User: A proline sits in a strand of the binding site on this target, a putative DNA binding protein of phage origin from bacteria. The binder is an antibody Fv, numbered sequentially along each chain.

Target: MKMANTPRKDIRILRFPEVIRKTGLSRSELYSRVRSGEFPGKVPLGRRTVGFVEREVDDYLSDLIQRERNQPNLERA

Starting design: VH: QVQLQQPGAELVKPGASVKLSCKASGYTFTDYAIHWVKQRPGRGLEWIGRIGPKRGTAKYNEKFKSKATLTVDKPSSTAYMQLSSLTSEDSAVYYCARLNFEETPEPDYWGQGTTLTVSS VL: QAVVTQESALTTSPGETVTLTCRSSTGAITEAHDLNWVQEKPDHLFTGLIGGISNRLPGVPARFSGSLIGDKAALTITGAQTEDEAIYFCALQAGYIAVFGGGTKLTVL

Folding the sequences together gives this model.
């Protein structure tokens, strides 16, 4: 059963290496998809540090997996 | 010779809807997000949202979520923005743009804008 | 949520160096941010100048440069020309939304 009280979700930020491991995308592929609007945007964390919101990355992966299973191998290089 | 072509003007009545177009040429349409921007005199520029052309995934400024709907037509390399329930507050120039927010030097291109007039 | 603030107007002379600034209400602008500079000339002519804070876009004259100065992003025009009279906007990406500054009207006399 769902929790009866306040729903909550810990926000987790992934750094580039974690995103690469989680998605299997190369660094160049990741930037390309961000540029095309087909991946979540980065979030500034500090002066030189960026990351990605894990829930947004997970949602991206879930959508990608669902699309591939419903329409396998549409066109990938 | 990247171009984003927009109609120059649209005249519509209050309460109606309008669909503004942005035809891209000179580059691979699916490689870049298309952003939409509103300009009113004295009010600066307001970002409406962006759309990724491959899957048609759009993200919106919360202010415009109930006003604007972004779509694409990949075969014609055209992005669209539909504005609904028009009022005089929607009279503005609307731009589509290929903004470069990345650290890499990429070209940044703007359409010439569509002047939307909402009038009885 | 973020408010991006620019000088409302600046005046310079041909050959002079002028610096326009862009500040965010949410804190310092850093190398981690995505920020564009865009020029608007009469008849709604928009031209991108700078992407990623400091990257001059192709075809943009070398007199335009972007940088960080303290907590702000800056657009510097080294050796301003009369044709640089325009309105300059900065645009800051915050997550998956973008916020424009109010624009700086640059007059070159």
């Amino acid at each position: 059963m769902k929790m009866a009280n306040t729903p909550r979700k810990d926000i987790r930020i992934l750094r580039f290496p974690e995103v690469i491991r989680k998605t299997g995308l190369s660094r160049s592929e990741l930037y390309s998809r961000v540029r095309s609007g087909e991946f979540p945007g980065k979030v500034p964390l500090g002066r030189r540090t960026v990351g990605f919101v894990e829930r947004e990355v997970d949602d991206y992966l879930s959508d990608l997996i669902q699309r591939e299973r419903n329409q396998p191998n549409l066109e990938r290089a | 010779q990247v171009q984003l072509q927009q109609p120059g003007a649209e005249l519509v009545k209050p309460g109606a809807s309008v669909k503004l177009s942005c035809k891209a040429s000179g580059y691979t349409f699916t490689d870049y997000a298309i952003h939409w921007v509103k300009q009113r005199p004295g009010r600066g520029l307001e970002w409406i949202g962006r759309i990724g052309p491959k899957r048609g995934t759009a993200k919106y400024n919360e202010k415009f979520k109930s006003k604007a709907t972004l779509t694409v037509d990949k075969p014609s390399s055209t992005a669209y923005m539909q504005l609904s329930s028009l009022t005089s507050e929607d009279s503005a120039v609307y731009y589509c743009a290929r903004l470069n927010f990345e650290e890499t030097p990429e070209p940044d291109y703007w359409g010439q804008g569509t002047t939307l007039t909402v009038s009885s | 949520q973020a408010v991006v603030t620019q000088e409302s107007a600046l005046t310079t002379s041909p050959g002079e160096t002028v610096t326009l600034t862009c500040r965010s209400s949410t804190g310092a602008i850093t190398e981690a941010h995505d920020l564009n500079w865009v020029q608007e000339k009469p008849d709604h002519l928009f031209t991108g100048l700078i992407g990623g804070i400091s990257n001059r876009l192709p075809g943009v004259p070398a007199r335009f440069s972007g940088s960080l100065i303290g907590d702000k992003a800056a657009l510097t025009i080294t050796g301003a020309q009369t044709e640089d009279e325009a309105i300059y906007f900065c645009a800051l990406q915050a997550g998956y939304i973008a916020v424009f500054g109010g624009g700086t009207k640059l007059t070159v006399l």

Advisor: That proline is the target's P44. Each candidate is compared with the working design, the best one so far. All structures and effects here come from computation, not experiment.

User: I'm tempted to drop heavy-chain A33Q with E103I. Would I miss a better binder?

Advisor: No, drop it; predicted binding declines. Heavy-chain A33 in CDR-H1 shares a backbone hydrogen bond with the target's R35, while heavy-chain E103 has no steady contact. The mutant cannot be placed reliably on the target, so neither mutation can be singled out.

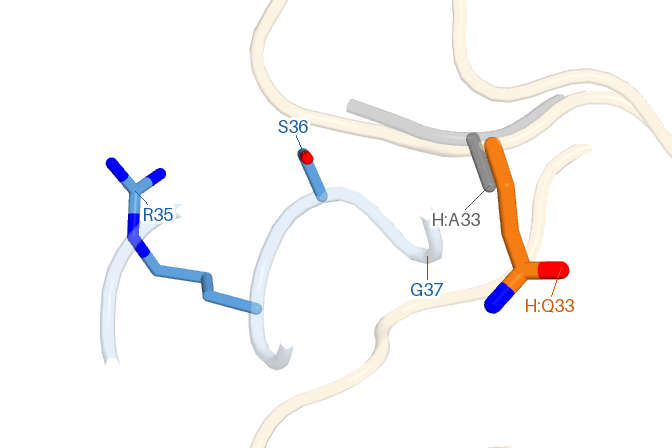
Heavy-chain A33Q beside target R35, S36 and G37, with the old side chain gray, the new one orange and target residues blue. Dashes in these pictures mark polar contacts in a single prediction; the text counts only contacts that most of the models share.

User: What's the verdict on light-chain A94V?

Advisor: Favorable: stronger predicted binding. The alanine in CDR-L3 has no lasting contact, whereas valine rests against the target's M1, V43 and P44. Its extra methyl groups probably help by covering this nonpolar patch. Heavy-chain R50 also gains a hydrogen bond to the backbone of target G37. This becomes the working design.

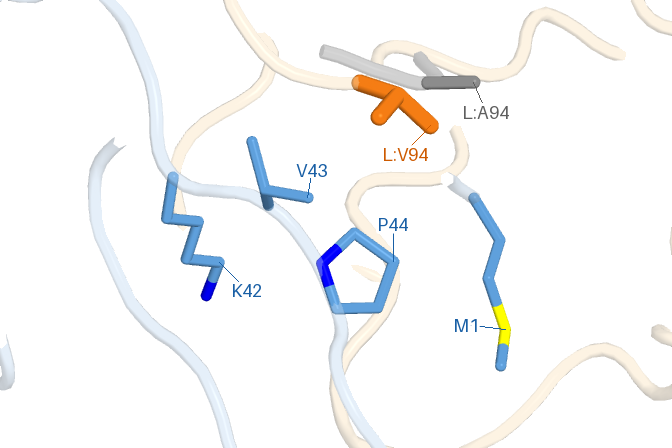
Light-chain A94V with target M1, K42, V43 and P44.

User: Is the candidate with heavy-chain D31T, Y32L and T104I plus light-chain Y96K predicted to be better?

Advisor: No, predicted far worse, with no dependable bound structure. It removes rings that lie against the target: heavy-chain Y32 on R35, and light-chain Y96 on P40 and E56. Heavy-chain D31 and T104 make little contact, so the tyrosines are the likelier losses.

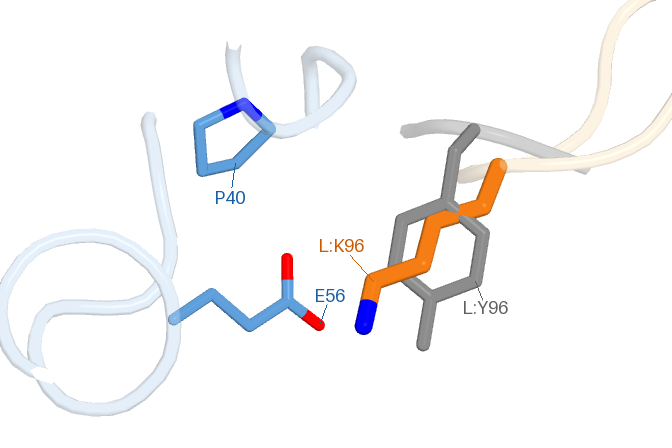
Light-chain Y96K with target P40 and E56.

User: Do heavy-chain R55M and E103D with light-chain E31K and A32V give the target a stronger partner?

Advisor: No, a weaker one in the model. Heavy-chain M55 gives up the arginine's salt bridge to target E38 and its contact with R67. Light-chain K31 puts positive charge near target R48, which may repel it. Light-chain V32 touches more of the target, but both light-chain positions lose their backbone hydrogen bonds to target R47. Hydrogen bonds to target R35, G37 and G46 go too.

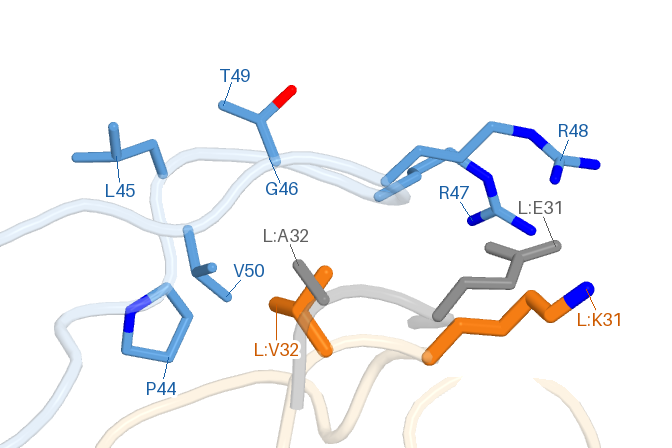
Light-chain A32V and E31K along the target stretch from P44 to V50.

User: Would light-chain A32Q hurt the binder's grip?

Advisor: Yes, it is predicted to weaken binding greatly. The alanine in CDR-L1 nestles against target P44 and R48 and hydrogen-bonds to R47 through its backbone. Glutamine yields no trustworthy complex, perhaps because it does not suit the loop with its present neighbors.

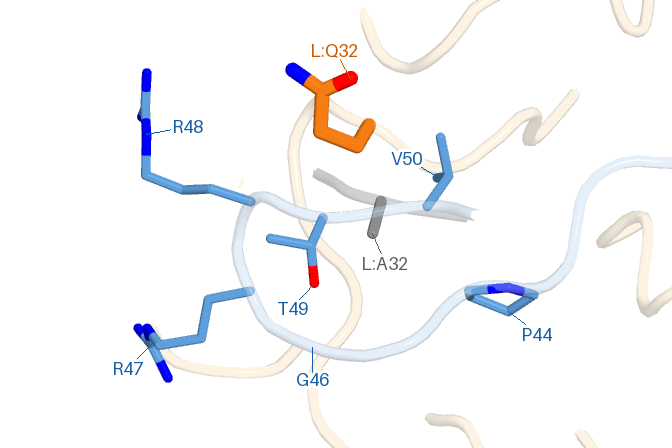
Light-chain A32Q with target P44, R47, R48 and V50.

User: Is heavy-chain D31H harmful or helpful?

Advisor: Neither, by the prediction. Aspartate and histidine both only graze the target's S32, R35 and S36, so this position seems too peripheral for the lost charge to matter. The working design keeps aspartate.

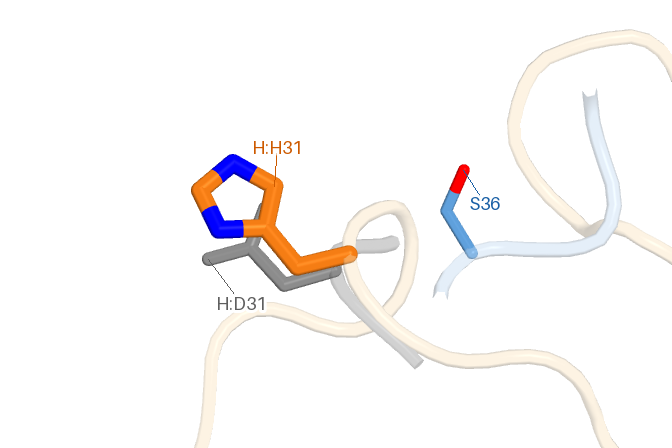
Heavy-chain D31H near target S36.

User: Would I miss a better binder by dropping light-chain A32V with G95L?

Advisor: No, expected binding falls, and the model finds no convincing placement. Besides replacing the alanine beside target P44 and R48, this alters light-chain G95, whose backbone hydrogen-bonds to target K42. Glycine allows close approaches and backbone angles that leucine may not, though either mutation could be responsible.

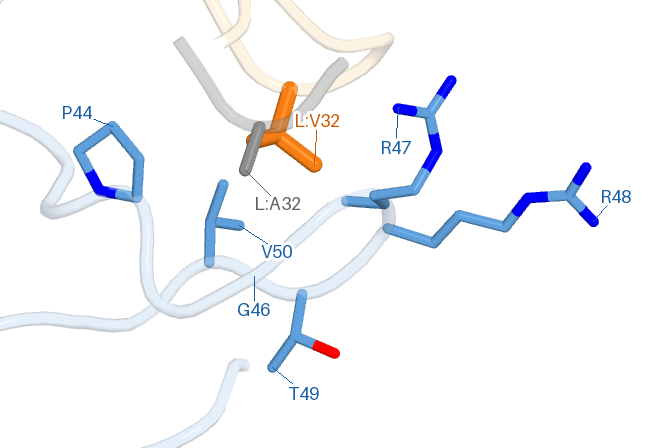
Light-chain A32V with target P44, R47, R48 and V50.

User: What's the verdict on light-chain A32G?

Advisor: Unfavorable: weaker predicted binding, with the bound arrangement uncertain. Glycine removes the methyl group beside target P44 and R48, and may loosen the backbone that bonds to R47. Shrinking this residue does not help here.

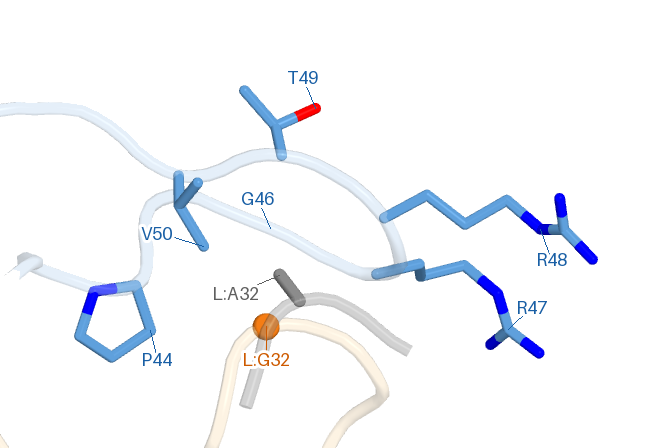
Light-chain A32G with target P44, R47 and R48.

User: Is heavy-chain A33L with light-chain T30Q predicted to be the better binder?

Advisor: No, predicted much worse, and no reliable complex emerges. Heavy-chain A33 bonds backbone to backbone with target R35 and S36, and light-chain T30 hydrogen-bonds to the backbone of target G46 and R47. Both candidates that enlarge heavy-chain A33 lose, which suggests limited room, but neither tests it alone.

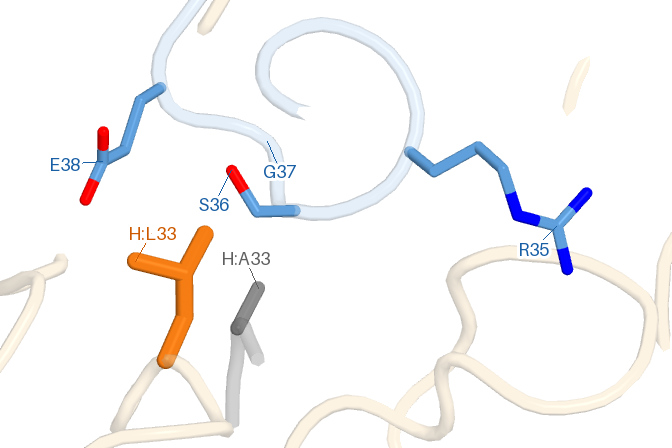
Heavy-chain A33L with target R35, S36, G37 and E38.

User: Does heavy-chain E106G with light-chain Y96L make a stronger partner?

Advisor: No, a far weaker one as computed, without a credible placement. Heavy-chain E106 only brushes target R35, while light-chain Y96 lies against target P40 and E56. Losing that ring seems the likelier cause, although glycine could also unsettle CDR-H3.

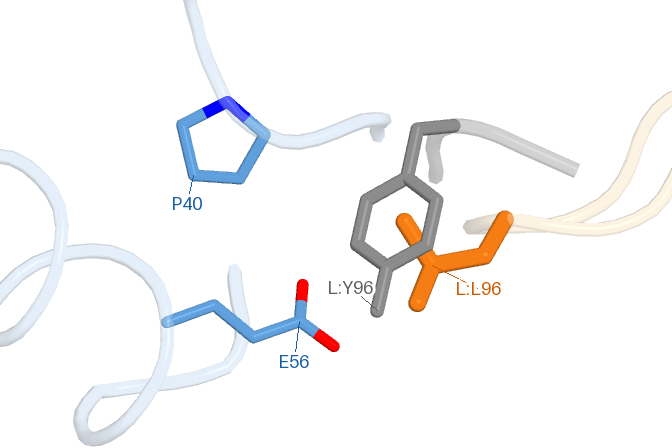
Light-chain Y96L with target P40 and E56.

User: Would light-chain T30F with H33Y hurt the grip?

Advisor: No, it is expected to improve it. Phenylalanine trades the threonine's hydrogen bonds for nonpolar contact with target G46 and R47, and tyrosine takes over the histidine's place on target P44. Heavy-chain R55 gains contact with target L64, while light-chain A32 leaves target P44. Broad rings plausibly suit these proline and glycine surfaces, though the credit cannot be divided. Both mutations enter the working design.

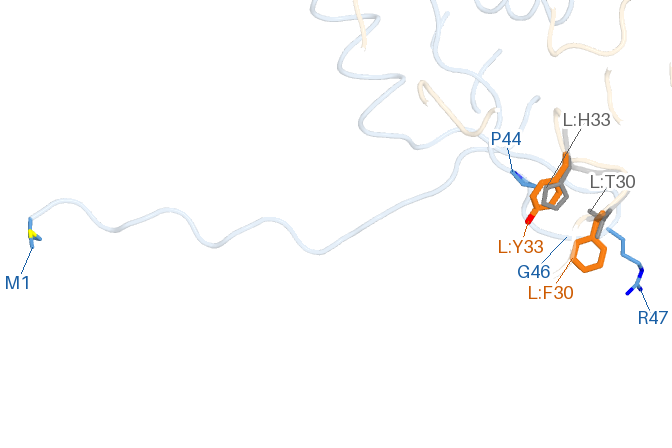
Light-chain T30F and H33Y with target P44, G46 and R47.

User: Are light-chain F30T, E31D, Y33F and Y96S together harmful or helpful?

Advisor: Harmful, in the prediction. Light-chain T30 recovers its hydrogen bonds, D31 forms a salt bridge with target R48, and F33 stays on target P44. However, light-chain S96 swaps the tyrosine's contacts with target P40 and E56 for a hydrogen bond to the G41 backbone, and light-chain G95 loses its own bond there. The polar gains apparently fail to repay the lost rings.

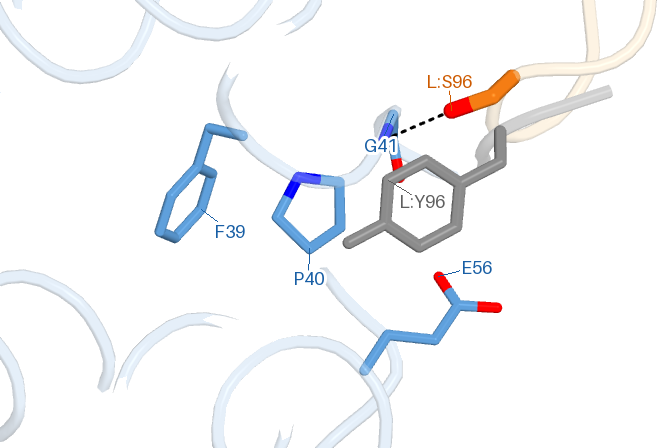
Light-chain Y96S with target P40, G41 and E56.

User: I'm inclined to drop heavy-chain R55L with light-chain Y96I. Would that lose a better binder?

Advisor: No, modelled binding declines. The leucine keeps the arginine's contacts with target E38, L64 and R67, apart from the E38 salt bridge. The isoleucine only skims target P40 and G41 and misses E56. Its light-chain neighbors also slip, V94 from target V43 and G95 from target G41, so the damage may center on CDR-L3.

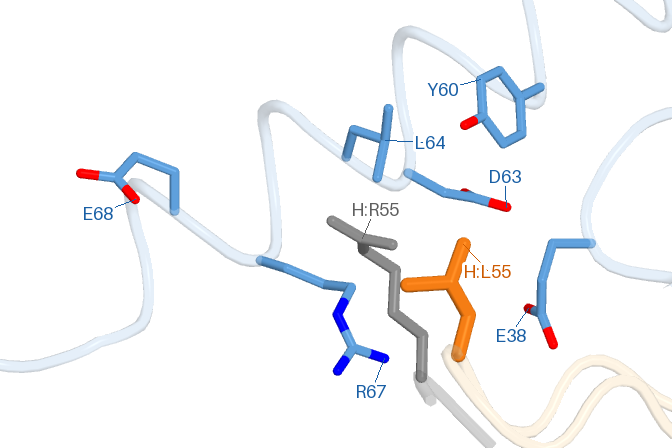
Heavy-chain R55L with target E38, L64 and R67.

User: What's the verdict on light-chain G95A with Y96F?

Advisor: Strongly unfavorable: much weaker predicted binding. The alanine retains the backbone hydrogen bond to target K42 but loses the one to G41. The phenylalanine still covers target P40 but no longer reaches E56. Heavy-chain E102 gains a salt bridge to target K42, yet that does not compensate. The loop seems sensitive to even an added methyl or a missing hydroxyl.

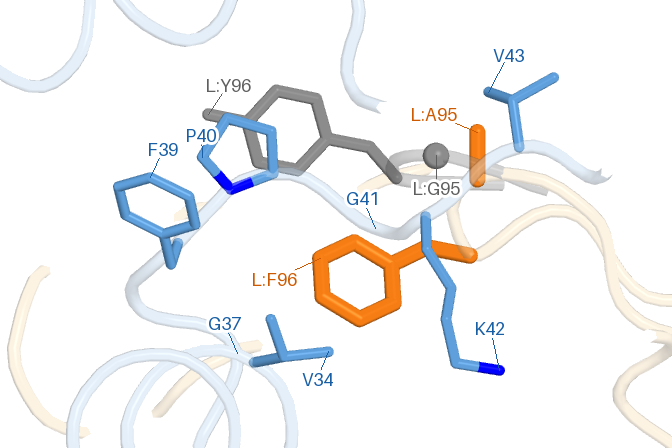
Light-chain Y96F and G95A with target P40, G41 and K42.

User: Is heavy-chain R55L and E106D with light-chain A32Q and Q93R predicted to be better?

Advisor: Yes, predicted better, and all of them join the working design. Heavy-chain L55 again lies on target E38, L64 and R67, so the salt bridge is dispensable here. Light-chain Q32 gives up target R47 and R48 for a backbone hydrogen bond with K42 and contact with V50. Light-chain F30 moves off target R47 onto P44, R48 and T49. Heavy-chain D106 and light-chain R93 remain marginal.

Light-chain A32Q fares badly alone in the earlier design, so its effect apparently depends on context, perhaps on the rings now nearby. No single mutation can take the credit.

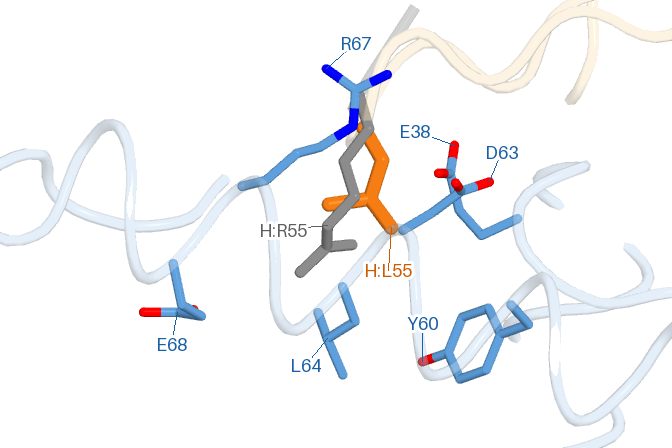
Heavy-chain R55L with target E38, D63, L64 and R67.

User: Do heavy-chain Y32L and P53L with light-chain Y33H and D34Y give the target a stronger partner?

Advisor: No, a much weaker one in the model, and the binder shifts position. Light-chain Y34 touches target K42 but cannot form the aspartate's salt bridge, while light-chain H33 stays on target P44. Heavy-chain L32 loses the tyrosine's close fit on target R35, and heavy-chain L53 remains peripheral. Heavy-chain A33 also loses its bonds to target R35 and S36. Losses on both chains probably add up.

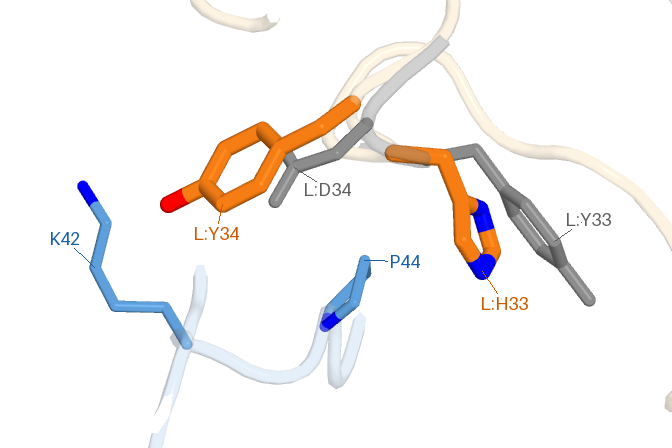
Light-chain D34Y and Y33H with target K42 and P44, the old binder laid onto the new pose.

User: Would heavy-chain T30H hurt the grip?

Advisor: No, predicted binding holds steady. Either side chain makes only glancing contact with target S36. A salt bridge appears between light-chain E31 and target R48 without a clear benefit, and the working design keeps threonine.

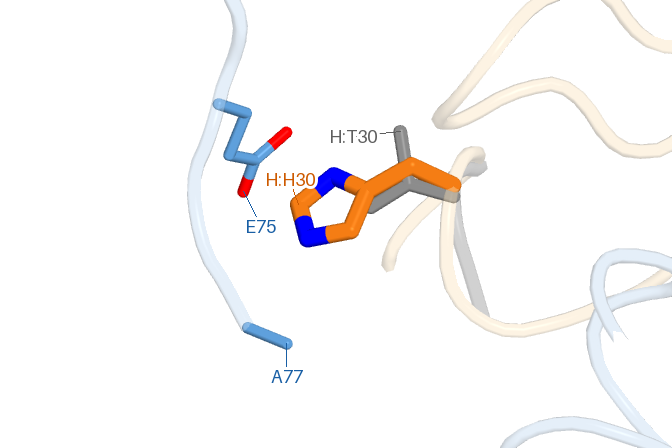
Heavy-chain T30H with target E75 and A77.

User: Is heavy-chain T30H with light-chain Y96I harmful or helpful?

Advisor: Very harmful, according to the prediction, which offers no dependable complex. Since the histidine alone is neutral, the likely cause is losing light-chain Y96, which lies on target P40 and E56 and hydrogen-bonds to the E56 backbone.

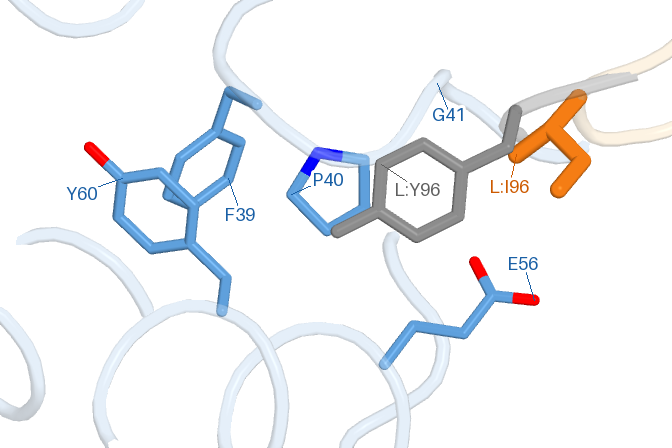
Light-chain Y96I with target P40, G41, E56 and Y60.

User: Which design comes out best overall?

Advisor: The one carrying heavy-chain R55L and E106D with light-chain T30F, A32Q, H33Y, Q93R and A94V. It is predicted to bind far better than the start, with moderate confidence in its interface.

Final design: VH: QVQLQQPGAELVKPGASVKLSCKASGYTFTDYAIHWVKQRPGRGLEWIGRIGPKLGTAKYNEKFKSKATLTVDKPSSTAYMQLSSLTSEDSAVYYCARLNFEETPDPDYWGQGTTLTVSS VL: QAVVTQESALTTSPGETVTLTCRSSTGAIFEQYDLNWVQEKPDHLFTGLIGGISNRLPGVPARFSGSLIGDKAALTITGAQTEDEAIYFCALRVGYIAVFGGGTKLTVL

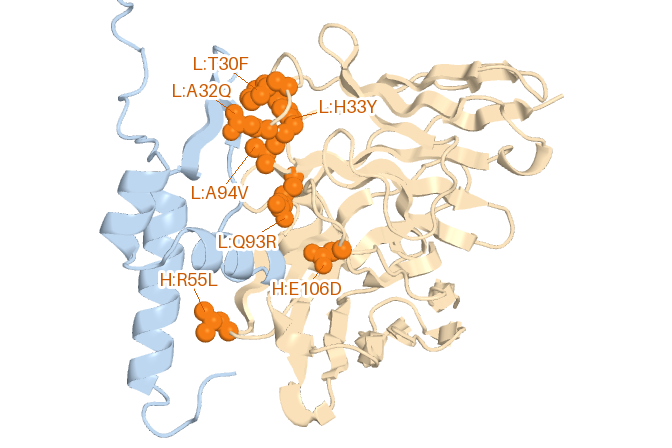
The whole final complex, with the target pale blue, the binder pale orange and side chains that differ from the start as orange spheres.

User: What does this target want from a binder?

Advisor: The predictions favor nonpolar cover around target P44, supplied by light-chain V94 and the rings of F30 and Y33. Only the valine's benefit is isolated. They also favor light-chain G95 for backbone bonds to target G41 and K42, Y96 against target P40 and E56, and an acidic D34 opposite target K42.

On the heavy chain, they favor the Y32 ring on target R35 and a small A33 bonding to the R35 and S36 backbone. Heavy-chain R50 holds target G37, K54 holds target E38, and leucine suffices at position 55 against target L64 and R67.

The predictions argue against replacing light-chain Y96 or G95, or enlarging heavy-chain A33, although those mutations always come with others. Light-chain position 32 needs judging together with its neighbors, and histidine at heavy-chain position 30 or 31 offers little. Avoid trading close packing and backbone hydrogen bonds for extra salt bridges, which repeatedly appear in candidates predicted to bind no better.